The target is a glycosyl transferase from the Klebsiella/Raoultella group.

Target sequence: MHTLITVIIYGKRPIESLTLNKLLELKYDNYQLLLVNNGPELIEPNDSFLESFSIKKNKVLIINYTDNKALSFIYNMVLNDYEKYDRFVFFDDDSDIDDGFFESIDATYNNKVDLQLPLIFDNDNAYYPIIDGVIYSDEKSANEKIGKYNDLFSIGSGLIIYSNLVKKFQQRNMKLFDDNFALYGVDYSFFRRIAILKKKHQEDVNVAISSKINHSLSRTSNEYSSWRHKERLLDIVLTQRYYSKGISISTLILFKLILKEALKLRLKNIYLIISTFIIGCHPRCR

Starting minibinder sequence: MKLSKEEIIEKNRKILEELKEYVRKNGKLFVSYEESYENFLKSTEEDPDDFIPLFLAWFFFPDFDGEFIDEEELDKLFEEFLKFVS

Backbone model:
């Protein structure tokens, strides 16, 4: 089993990443590390933390982007350009990981598994996986349900993607993640595209729920931010453009969004909704 | 059919309390746009005389796809509804 662990880092030095510090501390070492730096500053190959990591573990592969690449581009690039690996594990730069995570993954693996997902908790509250509209907080019950599912959602951190799933997408000329999304909605686009494989192409996609991680979830923040609000609008608009369940429903959802922004006098957001729907991609994907 | 402003407010308060009870029992509310709209249509078919309060509940209460809503957010949405109808 050749495992590639990808850590996506933004606005941090390697020593500041919880994920990288946790990986350095683990007994688990049967992997190649790929560090994808999405900027804004370059990370030098001779960084003292990364040299220490290389001495204790394996040489770190580094990719630097200084232009804040869309996350969809990064995920798809890794899955396409590193085809020699059997297993792809993705982490954000702030994931709390222990040896139990990898022990559980290896214990629940078999050669038919396409995807493994952890249970996702934030401050003792379960948020993922969501299977057919229901949040699961227990590995046993989640694995019983995942044997027959229509809709599945989780997040991008802690995703374990096997090369057999990558090949299923490639055989259909589909990218795993939707290139029209840049940040919010990228992870959900992967799960919506799994649903397309299952429903439209009648592919089996075998999923196992393995392990648990704690993660601070940006989608669950109740704190208003103009930036976060705009990202949520872009996600909804693009989801309605590409993954709509019907033109009537999509039209009503977009109309509702426009009316809510108009009631709050956020006229620039109305322009953003309309222009993004017409253009068909996030501004960072243009 | 004519409902007073007070009747519209009271019907939406009842809907709010049902949603809060769901959140207390299940921890968080997860609502899809399609599910929210289908619930609105079904409720309107069952109680056609309540179209206005049901439409306002659908409009103001949570239906962002993939959003997790708690009681505090439900209260904020109801305050927005009250400002609108005032």

All structures and effects on binding described here are computed predictions, and none has been measured in a laboratory.

## Step 1: Glu34Asp

Glu34, in the binder's second helix, rests against target Lys245. With Glu34Asp, the design is expected to bind about as well as before, and the starting design remains the running best. Asp34 still reaches Lys245, which suggests that either acidic side chain suits this positively charged neighbour.

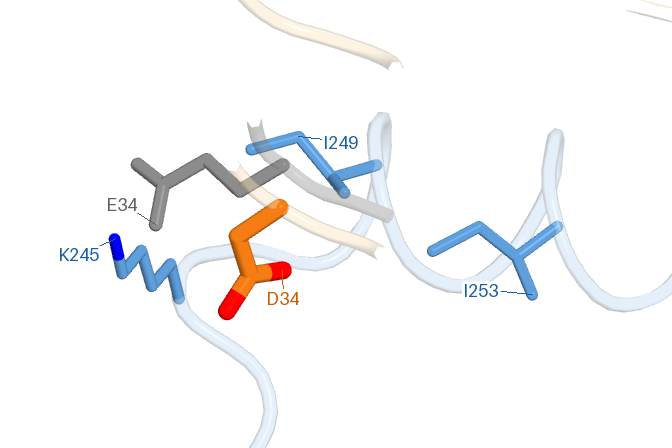
Glu34Asp with target Lys245, Ile249 and Ile253, showing the old side chain in gray, the new one in orange and target residues in blue. In every panel, a dashed line is a polar contact in that particular model; the description keeps to bonds found in a majority of the models.

## Step 2: Gly66Gln/Phe68Ser

Both mutations fall in the binder's second strand, where Gly66 grazes target Tyr188 and Arg219, and Phe68 lies against target Tyr127, Tyr128, Ile130 and Ile135. The variant is expected to be a much weaker binder and is discarded. It cannot be placed reliably on the target. Removing a ring from a hydrophobic patch is a plausible cause, although glutamine may also crowd the space that glycine leaves open.

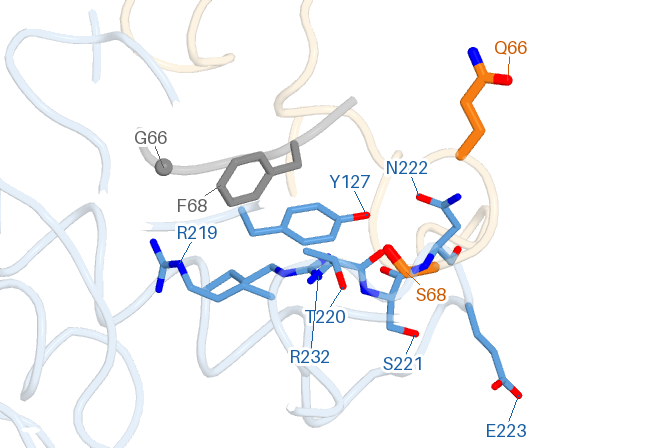
Gly66Gln/Phe68Ser overlaid on the earlier pose, with target residues including Tyr127, Arg219 and Arg232.

## Step 3: Lys28Glu

Lys28Glu reverses the charge of a binder loop residue that leans on target Tyr127. A much weaker binder is expected, so lysine stays. No dependable binding pose emerges. Lysine's long, positively tipped chain probably suits the tyrosine ring, whereas glutamate may be repelled by nearby target Asp132 and Asp151.

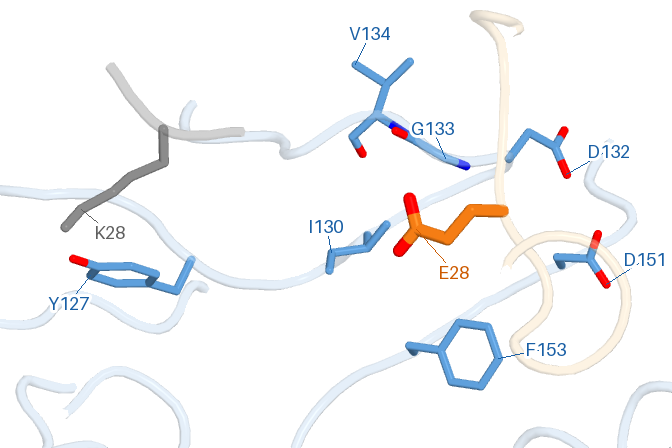
Lys28Glu overlaid on the earlier pose, with target residues including Tyr127, Asp132 and Asp151.

## Step 4: Lys28Glu/Asp65Glu

The same reversal beside target Tyr127 is paired with a longer acid at binder Asp65, a loop residue that forms a salt bridge with target Arg192. This design is also expected to bind far more weakly than the running best and is dropped. Its placement is uncertain. Because Lys28Glu alone produces a large loss, the effect of Asp65Glu cannot be judged.

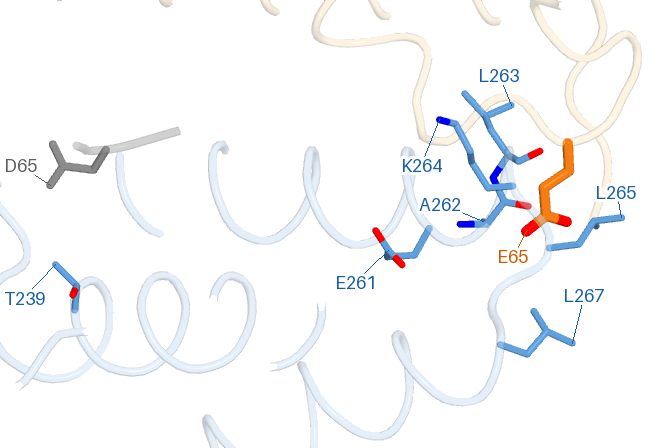
Asp65Glu overlaid on the earlier pose, with target residues including Thr239, Glu261 and Lys264.

## Step 5: Phe68Ile

Phe68Ile puts a branched aliphatic side chain where the binder's ring meets target Tyr127, Tyr128, Ile130 and Ile135. The prediction is a much weaker binder, and phenylalanine is retained. The new contacts cannot be assigned with confidence. Hydrophobicity alone appears insufficient here, perhaps because it takes a broad, flat ring to span the patch.

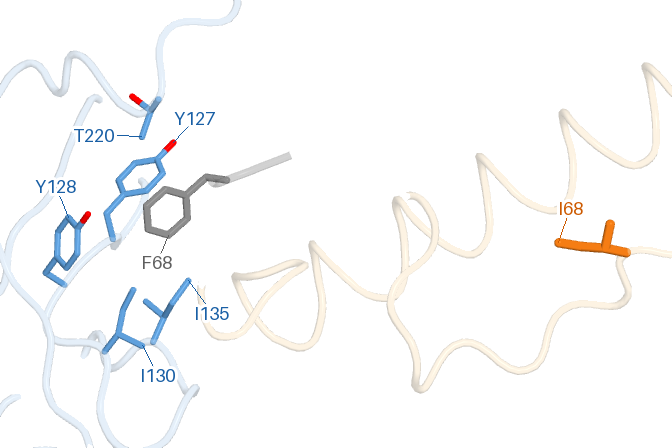
Phe68Ile overlaid on the earlier pose, with target Tyr127, Tyr128, Ile130 and Ile135.

## Step 6: Glu80Asp/Phe84Met

In the binder's fourth helix, Glu80 forms a salt bridge with target Lys264, and Phe84 touches target Leu263. Mutating both is expected to give a weaker binder, and the pair is set aside. The variant has no well-defined pose. The shorter acid may fall short of the lysine, or flexible methionine may cover the leucine less well, but this step cannot separate the two.

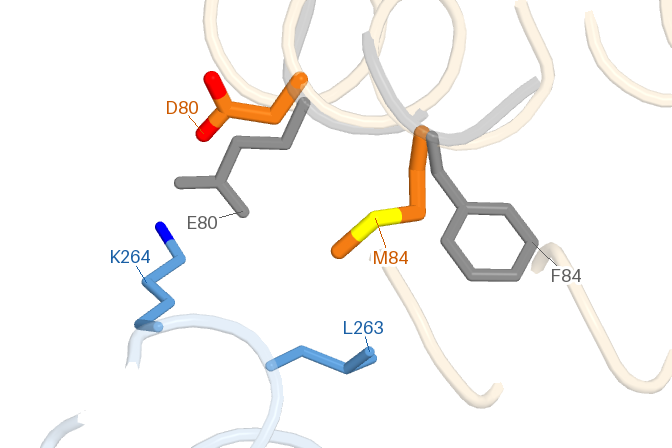
Glu80Asp/Phe84Met with target Leu263 and Lys264.

## Step 7: Tyr33Phe/Glu80Arg

Tyr33, in the binder's second helix, contacts target Ile236 and Ile253 and here loses its hydroxyl, while Glu80, the partner of target Lys264, becomes arginine. The result is expected to be a weaker binder, leaving the running best unchanged. Its position on the target is unresolved. Repulsion between Arg80 and Lys264 is one possible reason, though the missing hydroxyl could also matter.

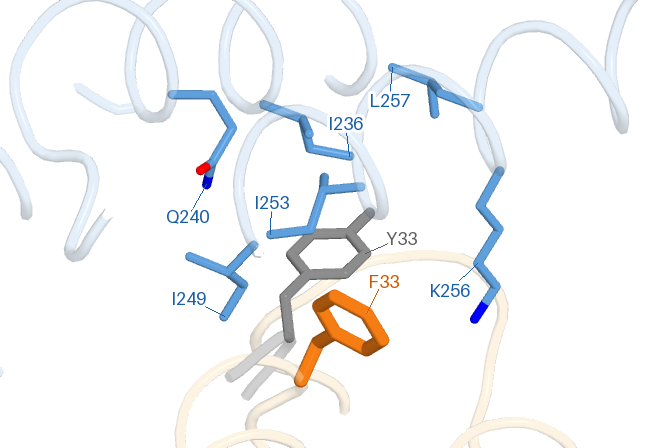
Tyr33Phe with target residues including Ile236, Gln240 and Ile253.

## Step 8: Tyr33Asn/Asp63Gln

Tyr33Asn places a small amide where the binder meets target Ile236 and Ile253, and Asp63Gln neutralizes a loop residue that only brushes target Lys256. This variant is expected to be a stronger binder and becomes the running best. Asn33 keeps the Ile253 contact but not Ile236, and Gln63 settles against target Lys260. Binder Glu34 also gains a hydrogen bond to target Ser244 and a contact with Ile249. A smaller residue 33 may let the helix seat more closely, while glutamine offers extra reach, but neither mutation can be credited alone.

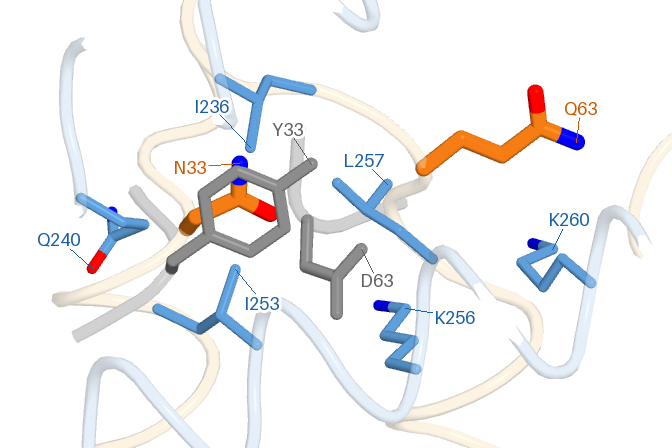
Tyr33Asn/Asp63Gln with target residues including Ile236, Ile253, Lys256 and Lys260.

## Step 9: Glu34Gln

Binder Glu34 now touches target Ser244, Lys245 and Ile249, with hydrogen bonds to Ser244 and the Lys245 backbone. Replacing its acid with an amide is expected to weaken binding, so glutamate stays. Gln34 retains only the Ile249 contact, and the backbone of binder Pro62 loses a hydrogen bond to target Lys256. Given that aspartate is tolerated in step 1, negative charge seems to matter more here than length.

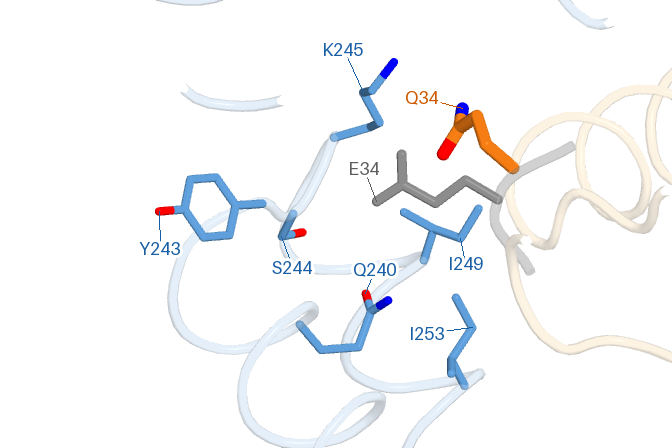
Glu34Gln with target residues including Ser244, Lys245 and Ile249.

## Step 10: Phe30Leu/Asn33Gln

Phe30, in the binder's first strand, sits against target Ile130 and Tyr188, while binder Asn33 touches target Ile253. The double mutant is expected to be a weaker binder and is not kept. Leu30 reaches Ile130 but not Tyr188, and Gln33 still meets Ile253. Also lost are the hydrogen bond from binder Glu34 to target Ser244 and the contact of binder Phe64 with target Leu233. Leucine may be too small to span its site, or the longer amide may shift the helix.

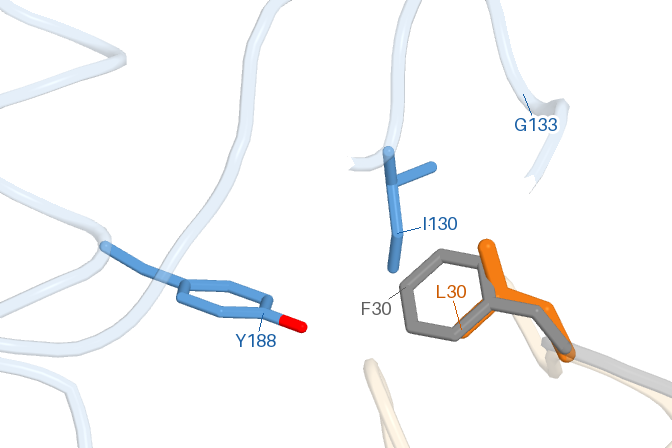
Phe30Leu with target Ile130, Gly133 and Tyr188.

## Step 11: Trp58Asn

Trp58, in the binder's third helix, lies across target Leu252 and Lys256, and its backbone accepts a hydrogen bond from that lysine. With asparagine in its place, a far weaker binder is expected, and the mutation is rejected. No trustworthy pose is found. A small polar side chain probably cannot replace the indole's broad cover of the leucine and the lysine's hydrocarbon stem.

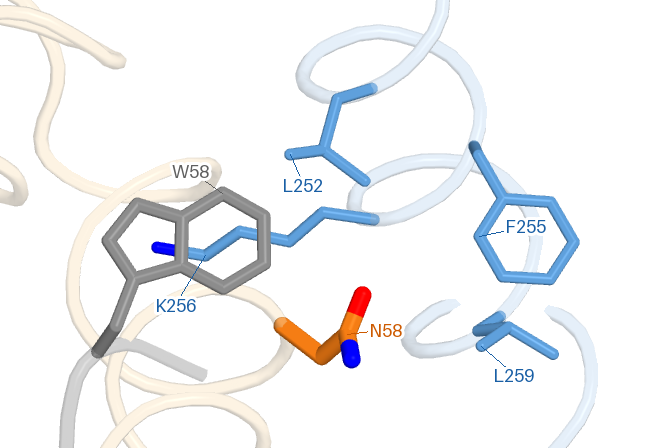
Trp58Asn overlaid on the earlier pose, with target Leu252, Phe255, Lys256 and Leu259.

## Step 12: Glu80Asp

Glu80Asp, now on its own, shortens the binder acid that pairs with target Lys264. The design is expected to be a much stronger binder and becomes the running best. Asp80 makes no lasting contact with the target. The hydrogen bonds from binder Glu34 to target Ser244 and from the binder's Pro62 backbone to target Lys256 disappear, as does the contact of binder Phe64 with target Ile236. These losses do not explain the gain, though they suggest the salt bridge is dispensable. The contrast with step 6 could reflect either Phe84Met or the mutations adopted since.

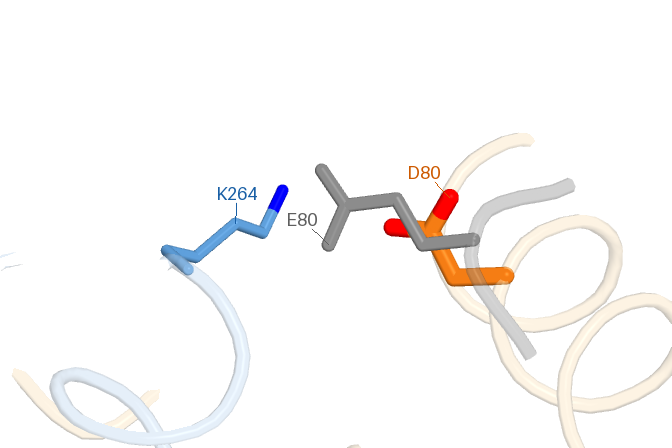
Glu80Asp with target Lys264.

## Step 13: Glu45Lys/Leu77Asn

Neither Glu45, in the binder's second helix, nor Leu77, in its fourth, touches the target consistently. Together, the mutations are expected to make a much weaker binder, and both are discarded. The new residues also lack persistent target contacts. Binder Glu67 gains packing against target Arg232, while binder Phe30 loses target Tyr188. Such small shifts hardly explain the outcome; a polar replacement for Leu77 might disturb the binder's own fold, but the charge reversal cannot be excluded.

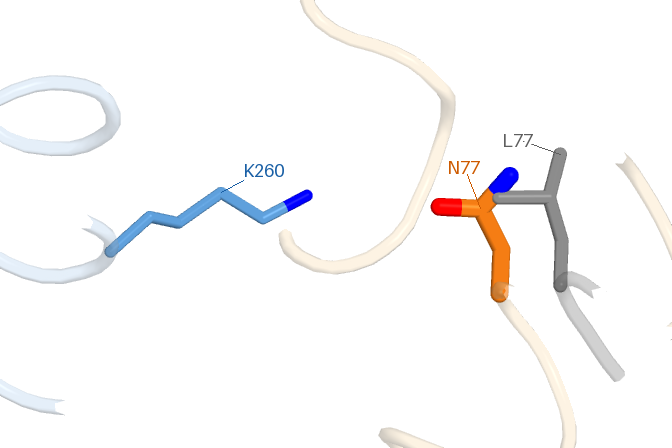
Leu77Asn with target Lys260.

## Step 14: Tyr37Phe/Asp50Asn

Tyr37, in the binder's second helix, rests on target Ile249 and Leu252, whereas binder loop residue Asp50 has no regular target partner. A weaker binder is expected from this pair, so the running best stands. Phe37 keeps both contacts. Binder Glu34 regains its hydrogen bond to target Ser244, and target Ile236 now meets binder Phe64 instead of Asp65. The contacts offer no clear reason for the decline.

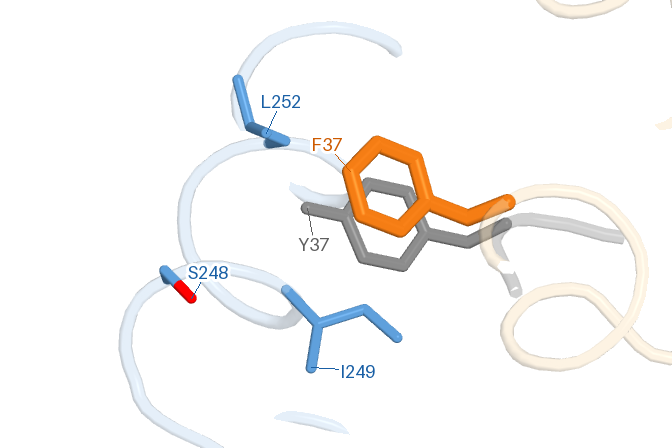
Tyr37Phe with target Ser248, Ile249 and Leu252.

## Step 15: Lys28His/Glu34Asp

In the running best, Lys28 donates a hydrogen bond to the backbone of target Ala126 and lies along Tyr127 and Ile135, while binder Glu34 touches target Lys245 and Ile249. The variant is expected to be a far weaker binder and is dropped. Its binding pose is uncertain. Histidine, shorter than lysine and mostly uncharged, is the likelier cause, since Glu34Asp alone changes little, albeit in the starting design.

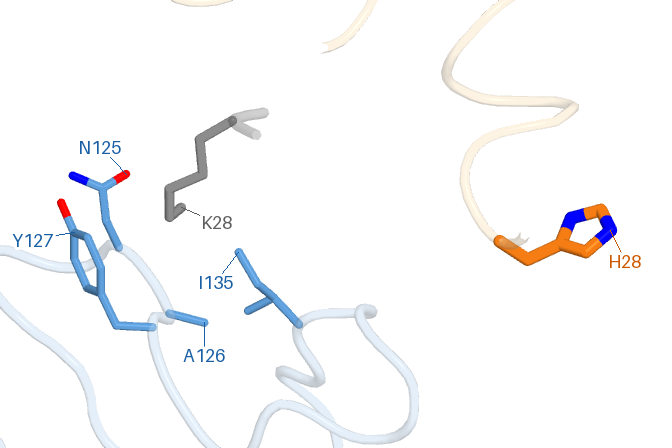
Lys28His overlaid on the earlier pose, with target Asn125, Ala126, Tyr127 and Ile135.

## Step 16: Trp58Glu/Phe64Trp

An acid replaces binder Trp58 against target Leu252 and Lys256, and a larger ring replaces binder Phe64, a loop residue touching target His229, Arg232 and Leu233. Binding is expected to be much weaker, and neither mutation is carried forward. The complex is too uncertain to show new contacts. Losing the indole at position 58 would fit step 11, although tryptophan may also be too bulky at position 64.

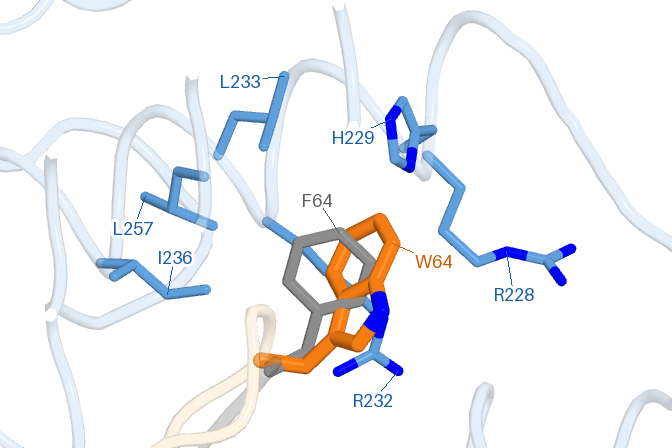
Phe64Trp with target residues including His229, Arg232 and Leu233.

## Step 17: Ser32Asn

Ser32Asn enlarges a binder loop residue that has no stable contact with the target. The variant is expected to be neither a stronger nor a weaker binder, and serine is retained. Asn32 skims target Phe153, which binder Phe30 now also touches. Binder Glu34 recovers its contact and hydrogen bond with target Ser244, while binder Lys28 loses target Ile135. These small changes may offset one another.

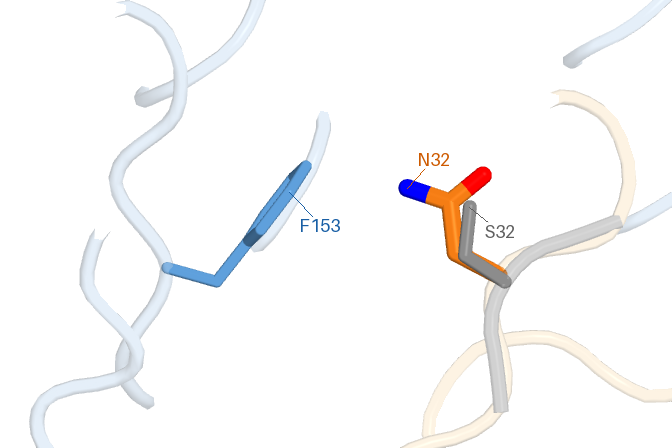
Ser32Asn with target Phe153.

## The resulting design and the target's preferences

The best design overall carries Tyr33Asn/Asp63Gln/Glu80Asp. It is expected to be a much stronger binder than the starting design, and its interface is predicted with confidence.

Final sequence: MKLSKEEIIEKNRKILEELKEYVRKNGKLFVSNEESYENFLKSTEEDPDDFIPLFLAWFFFPQFDGEFIDEEELDKLFEDFLKFVS

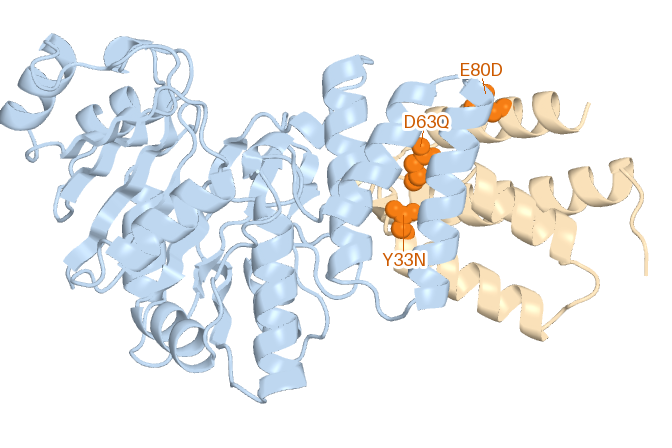
The whole final complex, with the target in pale blue, the binder in pale orange and the side chains of Tyr33Asn/Asp63Gln/Glu80Asp as orange spheres.

The predictions favor large aromatic side chains on two target surfaces. Binder Phe68 and Phe30 cover the patch around target Tyr127, Ile130 and Tyr188, with a long, positive Lys28 alongside. Binder Tyr37, Trp58 and Phe59 follow the target's helical face from Ile249 to Leu263. Single mutations support Lys28, Trp58 and Phe68 most directly, whereas the role of Phe59 rests on modelled contacts alone.

Around these anchors, the favored design matches acids to the target's basic residues: binder Glu34 and Glu38 meet target Lys245, binder Asp65 pairs with target Arg192, and binder Glu67 with target Arg232. The predictions also favor a small amide at binder position 33 together with glutamine at 63, and aspartate at 80 despite its lack of a lasting target contact.

They argue against an acid at binder position 28, a neutral amide at 34, and loss of the ring at 58 or 68. Positions outside the interface also call for care, because mutations there can accompany a large drop in predicted binding.